Substitutions in a minibinder against ribosomal protein bL17

The binder covers a surface of Streptococcus thermophilus large ribosomal subunit protein bL17 that is made of strands, loops and the end of a helix. It includes a small hydrophobic patch, an acidic stretch with tyrosines nearby, and a loop carrying glutamate and arginine.

Target sequence: MAYRKLGRTSSQRKAVLRDLTTDLIINEAIVTTEARAKEIRKTVEKMITLGKRGDLHARRQAAAFVRNEIASESYDEATDKYTSTTALQKLFSEIAPRYTERNGGYTRILKTEPRRGDAAPMAIIELV

Starting binder, 94 residues in three helices: DEGEEETEEQYRIAKYQARIYIKGFARQIRRRARRAGVSVREVIRHARRATRRAKRAFARRDRREPFDDFVRELQRDMFRRADRFIREYQRRQQ

Modelled complex:
Amino acid sequence: MAYRKLGRTSSQRKAVLRDLTTDLIINEAIVTTEARAKEIRKTVEKMITLGKRGDLHARRQAAAFVRNEIASESYDEATDKYTSTTALQKLFSEIAPRYTERNGGYTRILKTEPRRGDAAPMAIIELV
Amino acid sequence: DEGEEETEEQYRIAKYQARIYIKGFARQIRRRARRAGVSVREVIRHARRATRRAKRAFARRDRREPFDDFVRELQRDMFRRADRFIREYQRRQQ
Repeated sequence: MAYRKLGRTSSQRKAVLRDLTTDLIINEAIVTTEARAKEIRKTVEKMITLGKRGDLHARRQAAAFVRNEIASESYDEATDKYTSTTALQKLFSEIAPRYTERNGGYTRILKTEPRRGDAAPMAIIELV
Repeated sequence: DEGEEETEEQYRIAKYQARIYIKGFARQIRRRARRAGVSVREVIRHARRATRRAKRAFARRDRREPFDDFVRELQRDMFRRADRFIREYQRRQQ
């Protein structure tokens, strides 16, 4: 009984980490609690390392974690043309190439003022 | 509550945080509208307007207003307007 509830909680926690890691890949900076920022740092840096490898196995591994979300999209009114890039495409084509000469340390955590309601320690996590 | 203005450093951080929040809210609004069947064209147009409005709201913000209160109200306003936009769009499709 307790194990099932803990397992569901673990699945919910993993789902949140997948969402926030994807958000960081898309937006390159997010505001969250300090505790979550430290967890997201681990997962996003793992994803960036996979992006640096660039092979099929690395891409499949990253695809299993990064959400199938649109990272950028544009619409040209004059030509009625729509284009988009996924979070996974952004990771491999835009983000990972920035770090060819660096091994680790792809993120920075900036502590900010505690949240007023519950005084939760807050932070900005961003790609360097 | 306090009436004291933010320091220059506090304002610089608040401005950065606001940009991050606005980008995130705009993305959430796009997703919500797309899931509701709004066309890509209309979703992108609405999100651009919402972003411009949000940036203007920050620029006109009273610097004595607590930043957390500003963000909470900004989110409420952006999502309220997005929901109204979605309902109006759906009505036109009938």

Binder helix 1 lays Y16, Q17, I20 and Y21 over the patch formed by target A29, I30, V31 and I124, then presents arginines to target D23, E69 and E73. Helix 2 meets the target between E73 and Y82, while the start of helix 3 and the preceding loop meet target R116. All structures and binding outcomes here are computed, and none is measured.

1. For this binder, R27H is predicted to help binding. The arginine, in helix 1, forms salt bridges with target D23 and E69 and rests against target I26. Histidine keeps only the I26 contact, while binder R34 gains packing against target I70. A compact ring may suit this spot better than a long charged chain, even at the cost of salt bridges. R27H is carried forward.

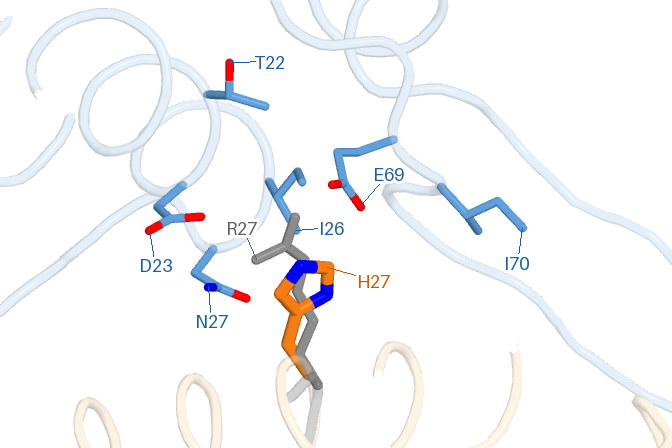
R27H near target D23, I26, N27, E69 and I70, with the old side chain in gray, the new one in orange and target residues in blue. These views use one predicted model apiece and draw its polar contacts as dashes; the text counts only contacts that most of the models share.

2. Versus the best design so far, the R41H variant is modelled as an equally good binder. In helix 2, arginine lies against target Y75 and pairs with target E77, whereas histidine packs and hydrogen-bonds with target Y82. Binder I44 also loses contact with target S74 and Y75. The gains and losses may cancel, and R41 stays.

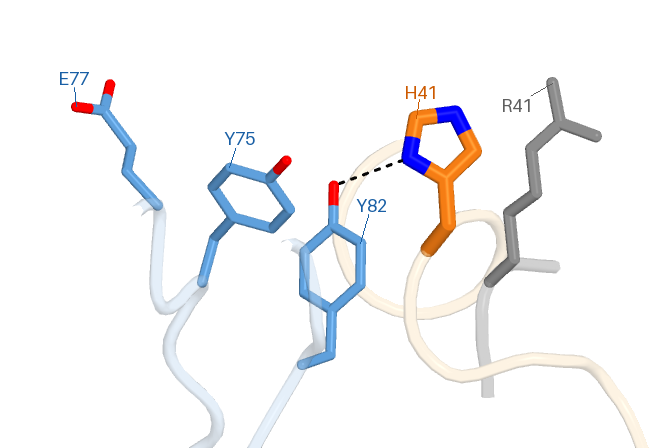
R41H with target Y75, E77 and Y82.

3. K23N, compared with the best design so far, is predicted to preserve affinity for the target. The helix 1 lysine rests against target N27, which the shorter asparagine only grazes, and binder Q17 picks up target V31. The lysine's contact appears to contribute little, but with no gain the substitution is not kept.

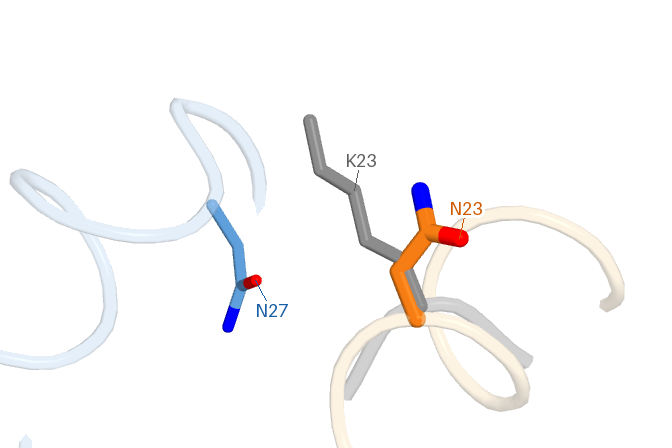
K23N beside target N27.

4. Introducing K23L is expected to leave binding intact. Leucine also makes only a glancing contact with target N27, and packing lapses between binder Y16 and target E126 and between binder Q17 and target I124. Position 23 seems to accept polar and hydrophobic side chains alike. K23 stays.

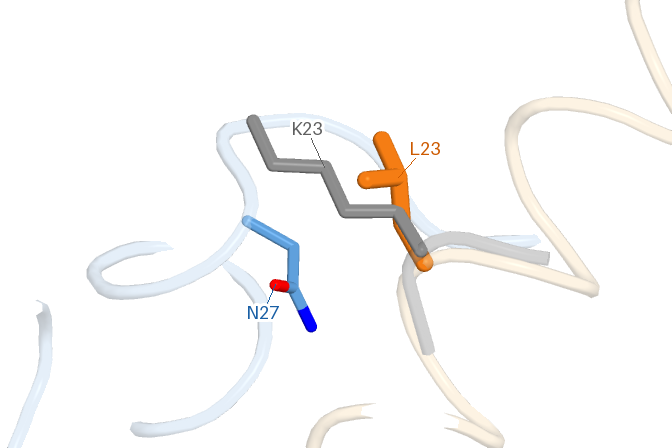
K23L beside target N27.

5. For this binder, R30Q is computed to be binding-neutral. The salt bridge from helix 1 to target E73 gives way to a faint glutamine contact, while binder V40 gains packing on that glutamate. Binder R34 also pairs with E73, which may make the charge at position 30 dispensable. R30 is retained.

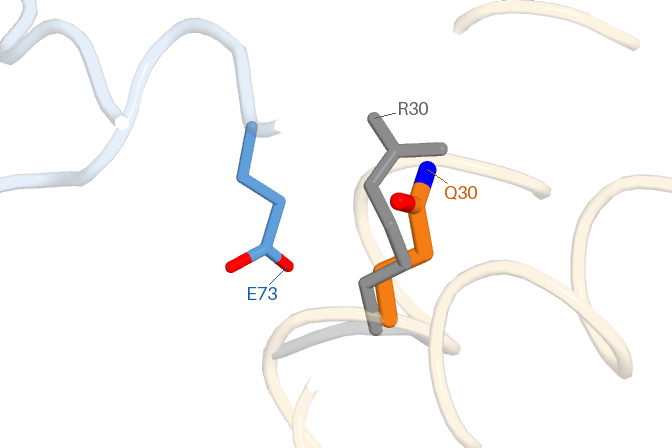
R30Q beside target E73.

6. Versus the best design so far, the K23P variant is predicted to be a far weaker binder. Lysine lies against target N27, but with proline the binder cannot be placed reliably on the target. Since asparagine and leucine are tolerated, the likely cause is the backbone: proline lacks the amide hydrogen needed for helical hydrogen bonding and may kink helix 1 in the middle of its binding face. The substitution is dropped.

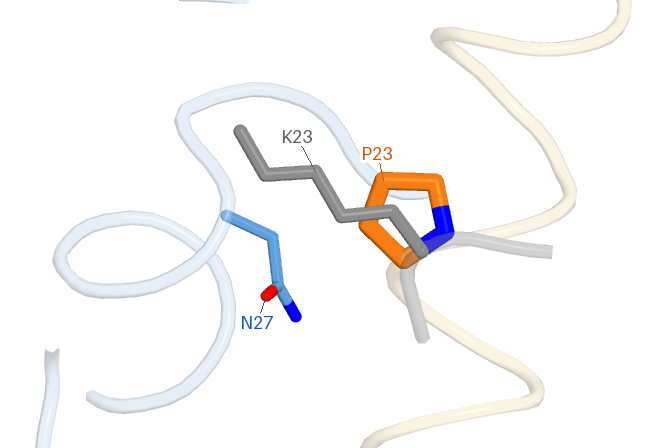
K23P beside target N27.

7. Y21L is predicted to preserve the affinity of the best design so far. Leucine covers target V31 from helix 1 as tyrosine does, suggesting that this edge of the patch needs hydrophobic contact but no aromatic ring. Elsewhere, binder H27 and R31 gain polar contacts with target N27 and D23, respectively, and binder R41 loses its salt bridge to target E77. Y21 stays.

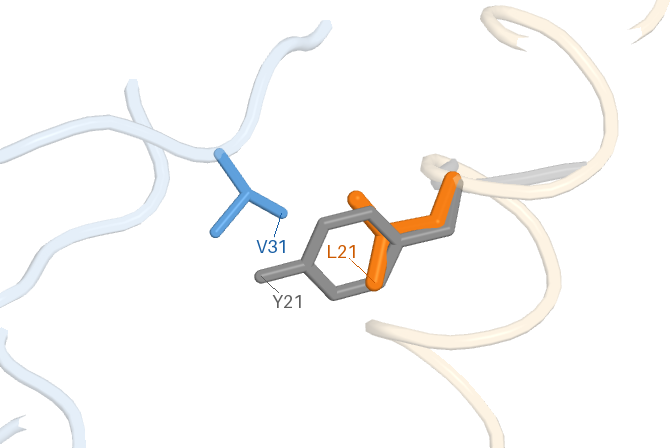
Y21L beside target V31.

8. Introducing V43N is expected to leave binding much as it is. The helix 2 valine only brushes target E73, and asparagine has no lasting contact with the target, so the position appears peripheral. The salt bridge between binder R41 and target E77 again disappears without evident cost. V43 is retained.

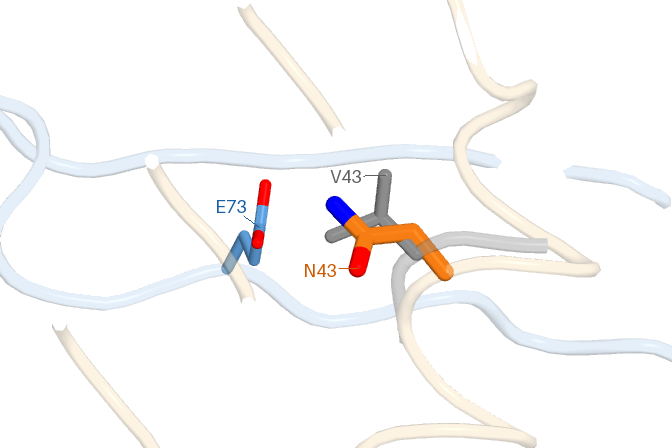
V43N near target E73.

9. For this binder, D69Q is modelled as binding-neutral. In the best design so far, this helix 3 aspartate hardly reaches target R116, and glutamine makes no consistent target contact. Neighbouring binder D68 gains a salt bridge to R116, which may make up for the removed charge. D69 stays.

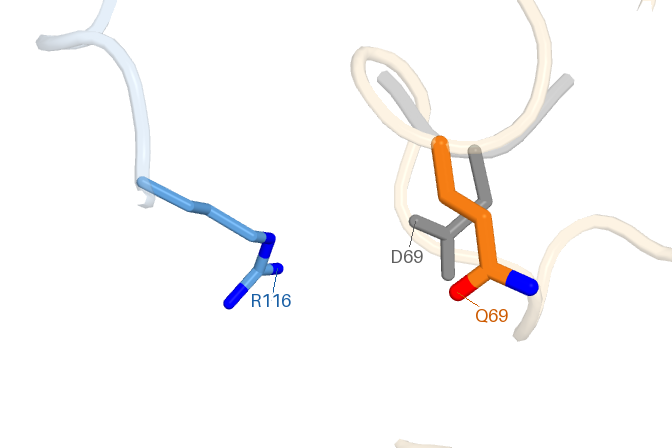
D69Q near target R116.

10. Versus the best design so far, the I44T variant is probably the weaker binder, though the prediction is uncertain. Isoleucine in helix 2 lies along target strand residues E73, S74 and Y75, while threonine touches target Y82 instead. Binder R41 also loses its packing on Y75. A smaller, more polar side chain plausibly covers the strand less well, despite new contacts elsewhere. I44 is retained.

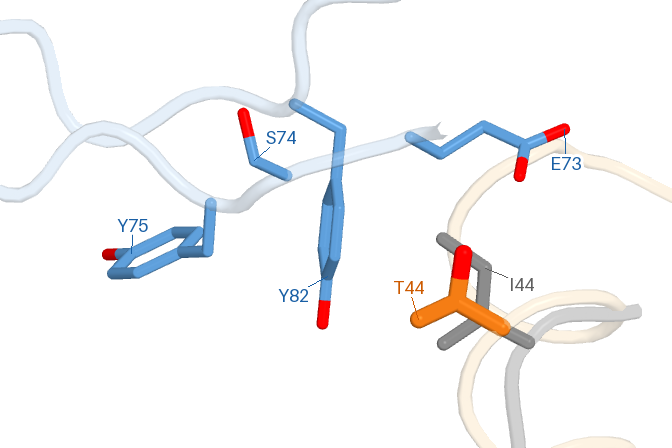
I44T with target E73, S74, Y75 and Y82.

11. P66D, compared with the best design so far, is predicted to reduce affinity greatly. Proline, in the loop before helix 3, rests against target R116. Aspartate keeps that contact and adds a salt bridge, so the local contacts do not explain the result. Helix 1 contacts also change, with binder I13 gaining target L110 and T112 while binder Q17, K23 and R31 lose target I124, N27 and E69, respectively. Proline's rigidity may help position the helices. P66 stays.

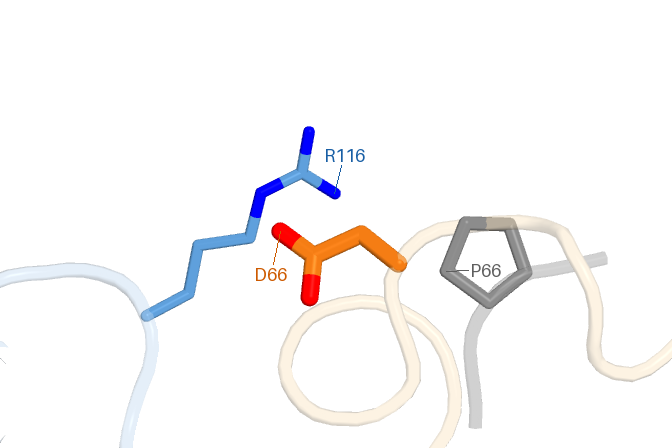
P66D beside target R116.

12. Introducing R34M is expected to lower binding sharply. This helix 1 arginine packs against target I70 and forms a salt bridge with target E73. Methionine cannot pair with the glutamate and scarcely reaches I70, and farther along the helix binder Q17 loses target T112 and I124. New polar contacts from binder H27 and R31 apparently do not compensate. The site seems to need arginine's combination of reach and charge, and R34 is retained.

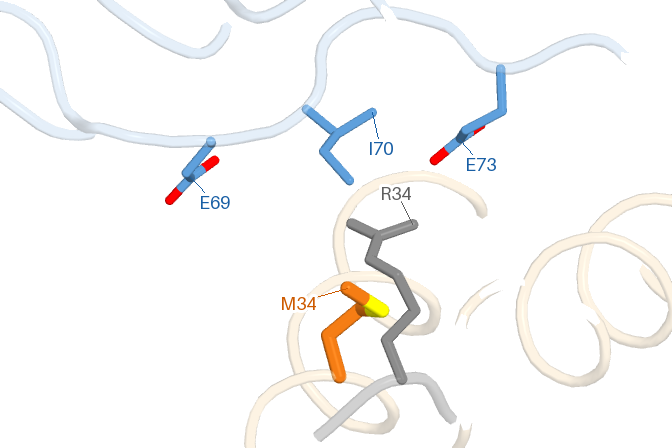
R34M with target E69, I70 and E73.

13. For this binder, H27N is predicted to hinder binding. The new asparagine hydrogen-bonds to the target's N27 but gives up histidine's packing against target I26. Binder R34 also loses target I70, which binder R30 now contacts. Of the residues tried at position 27, histidine alone touches I26 while R34 rests on I70, which may explain its advantage. H27 stays.

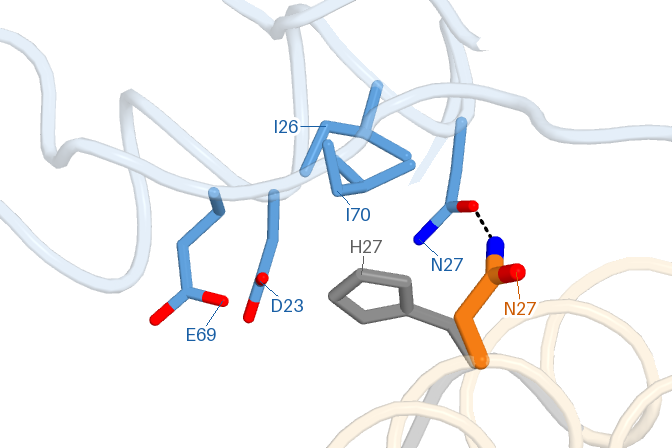
Binder substitution H27N with target D23, I26, N27, E69 and I70.

14. Versus the best design so far, the A14H variant is modelled as a slightly stronger binder. Alanine, early in helix 1, has no stable contact with the target. Histidine is long enough to hydrogen-bond with target E113, a loop residue that binder Q10 also engages. The small gain probably comes from adding this bond while the other contacts stay in place. A14H is carried forward alongside R27H.

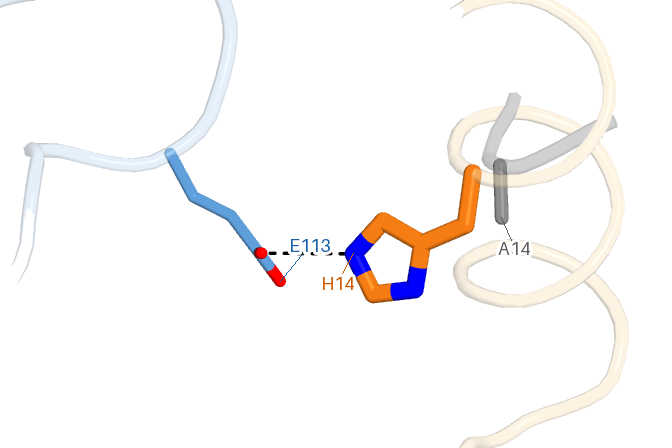
A14H beside target E113.

15. V40P, compared with the best design so far, is predicted to enhance affinity slightly. Proline sits against target Y82 just as valine does, and binder I44 now reaches that tyrosine too. Position 40 lies near the start of helix 2, where proline is generally far easier to accommodate than in mid-helix, and its ring may steady the packing. V40P is carried forward as well.

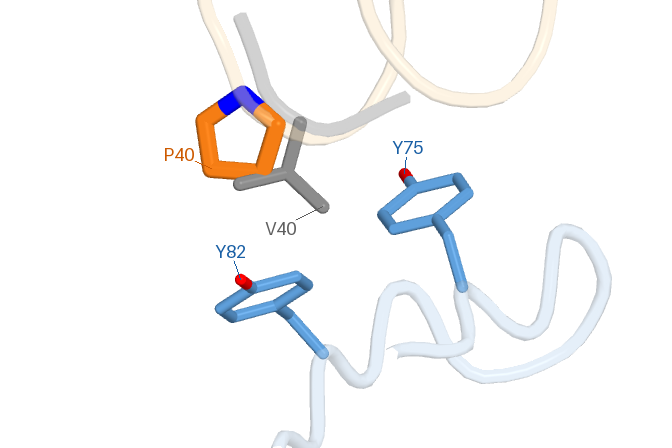
V40P with target Y75 and Y82.

16. Introducing R35H is expected to leave binding to the target intact. Arginine, late in helix 1, forms a salt bridge with target E69, and histidine has no persistent contact. Binder R31 still pairs with that glutamate, so the lost bridge may be redundant. R35 stays.

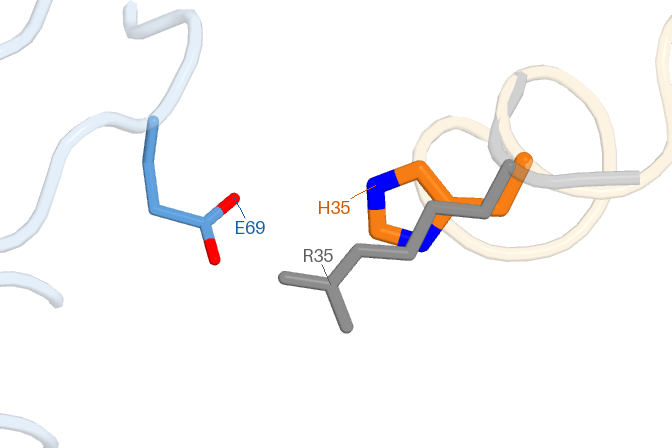
R35H near target E69.

17. For this binder, Y21F is computed to be binding-neutral. Phenylalanine keeps the contact with target V31, which agrees with the leucine variant in suggesting that the tyrosine hydroxyl is unnecessary. Contacts also appear between binder D1 and target R116 and between binder H27 and target E69, without evident benefit. Y21 is retained.

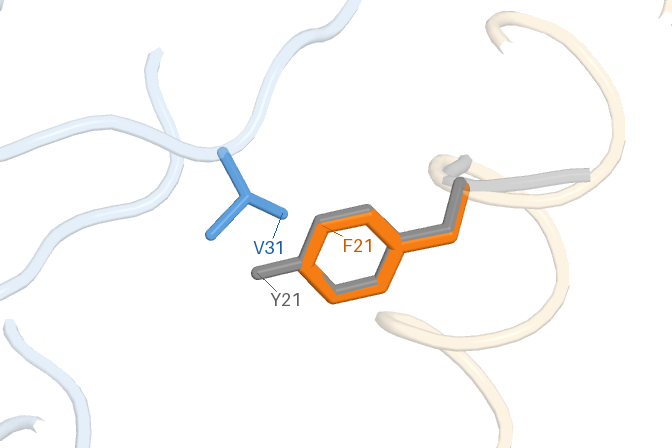
Y21F beside target V31.

18. Versus the best design so far, the R30Y variant is predicted to bind about equally well. Tyrosine replaces the salt bridge to target E73 with a hydrogen bond and lies against both E73 and target I70. Among other shifts, binder R34 loses I70 and binder R31 switches from target E69 to D23. The ring appears to redistribute contacts with no net gain, and R30 stays.

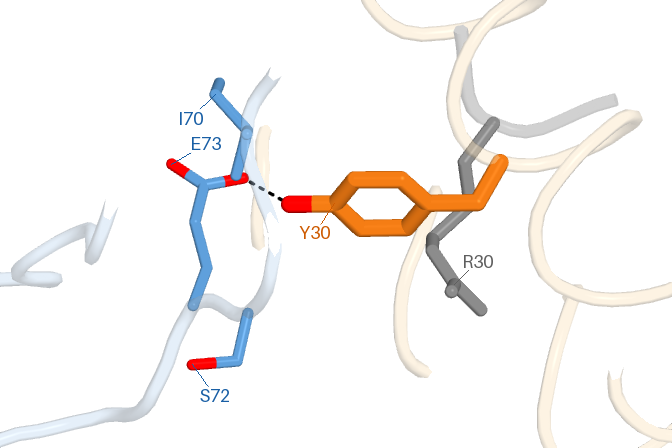
R30Y with target I70, S72 and E73.

The best design overall carries A14H, R27H and V40P. It is predicted to bind far better than the starting design, and its interface is modelled with confidence.

Final sequence: DEGEEETEEQYRIHKYQARIYIKGFAHQIRRRARRAGVSPREVIRHARRATRRAKRAFARRDRREPFDDFVRELQRDMFRRADRFIREYQRRQQ

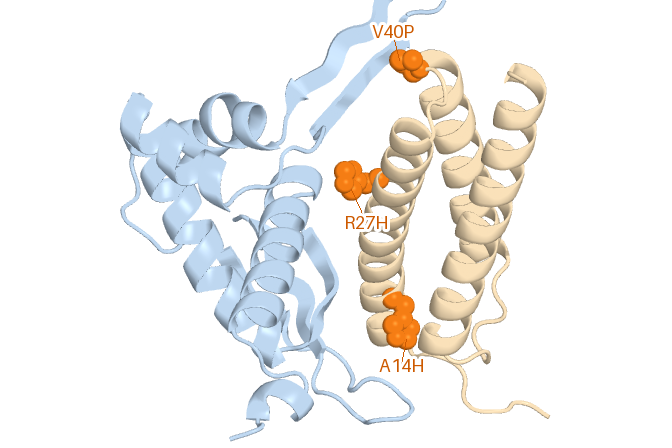
The whole final complex, with the target in pale blue, the binder in pale orange and the side chains of A14H, R27H and V40P as orange spheres.

On this target, the predictions favor a continuous helix running from the hydrophobic patch to the acidic stretch. Binder Y16, Q17 and I20 cover the patch, although no substitution tests them, and position 21 accepts tyrosine, phenylalanine or leucine against target V31. The clearest preferences on this helix are histidine at 27, against target I26, and arginine at 34, spanning target I70 and E73. Histidine at 14 adds a little by reaching target E113.

Beyond helix 1, the predictions slightly favor proline at binder position 40 against target Y82, and probably a hydrophobic side chain such as isoleucine at 44 along target E73 to Y75. At binder position 66, beside target R116, they strongly prefer proline to aspartate. Binder positions 23, 30, 35, 41, 43 and 69 each tolerate at least one substitution, though these are not tested together.

The changes to avoid are proline in the middle of helix 1, methionine at 34, aspartate at 66, asparagine at 27 and probably threonine at 44. Salt bridges alone are a poor guide here: several can be lost at no predicted cost, and a new one can accompany a large predicted loss of affinity.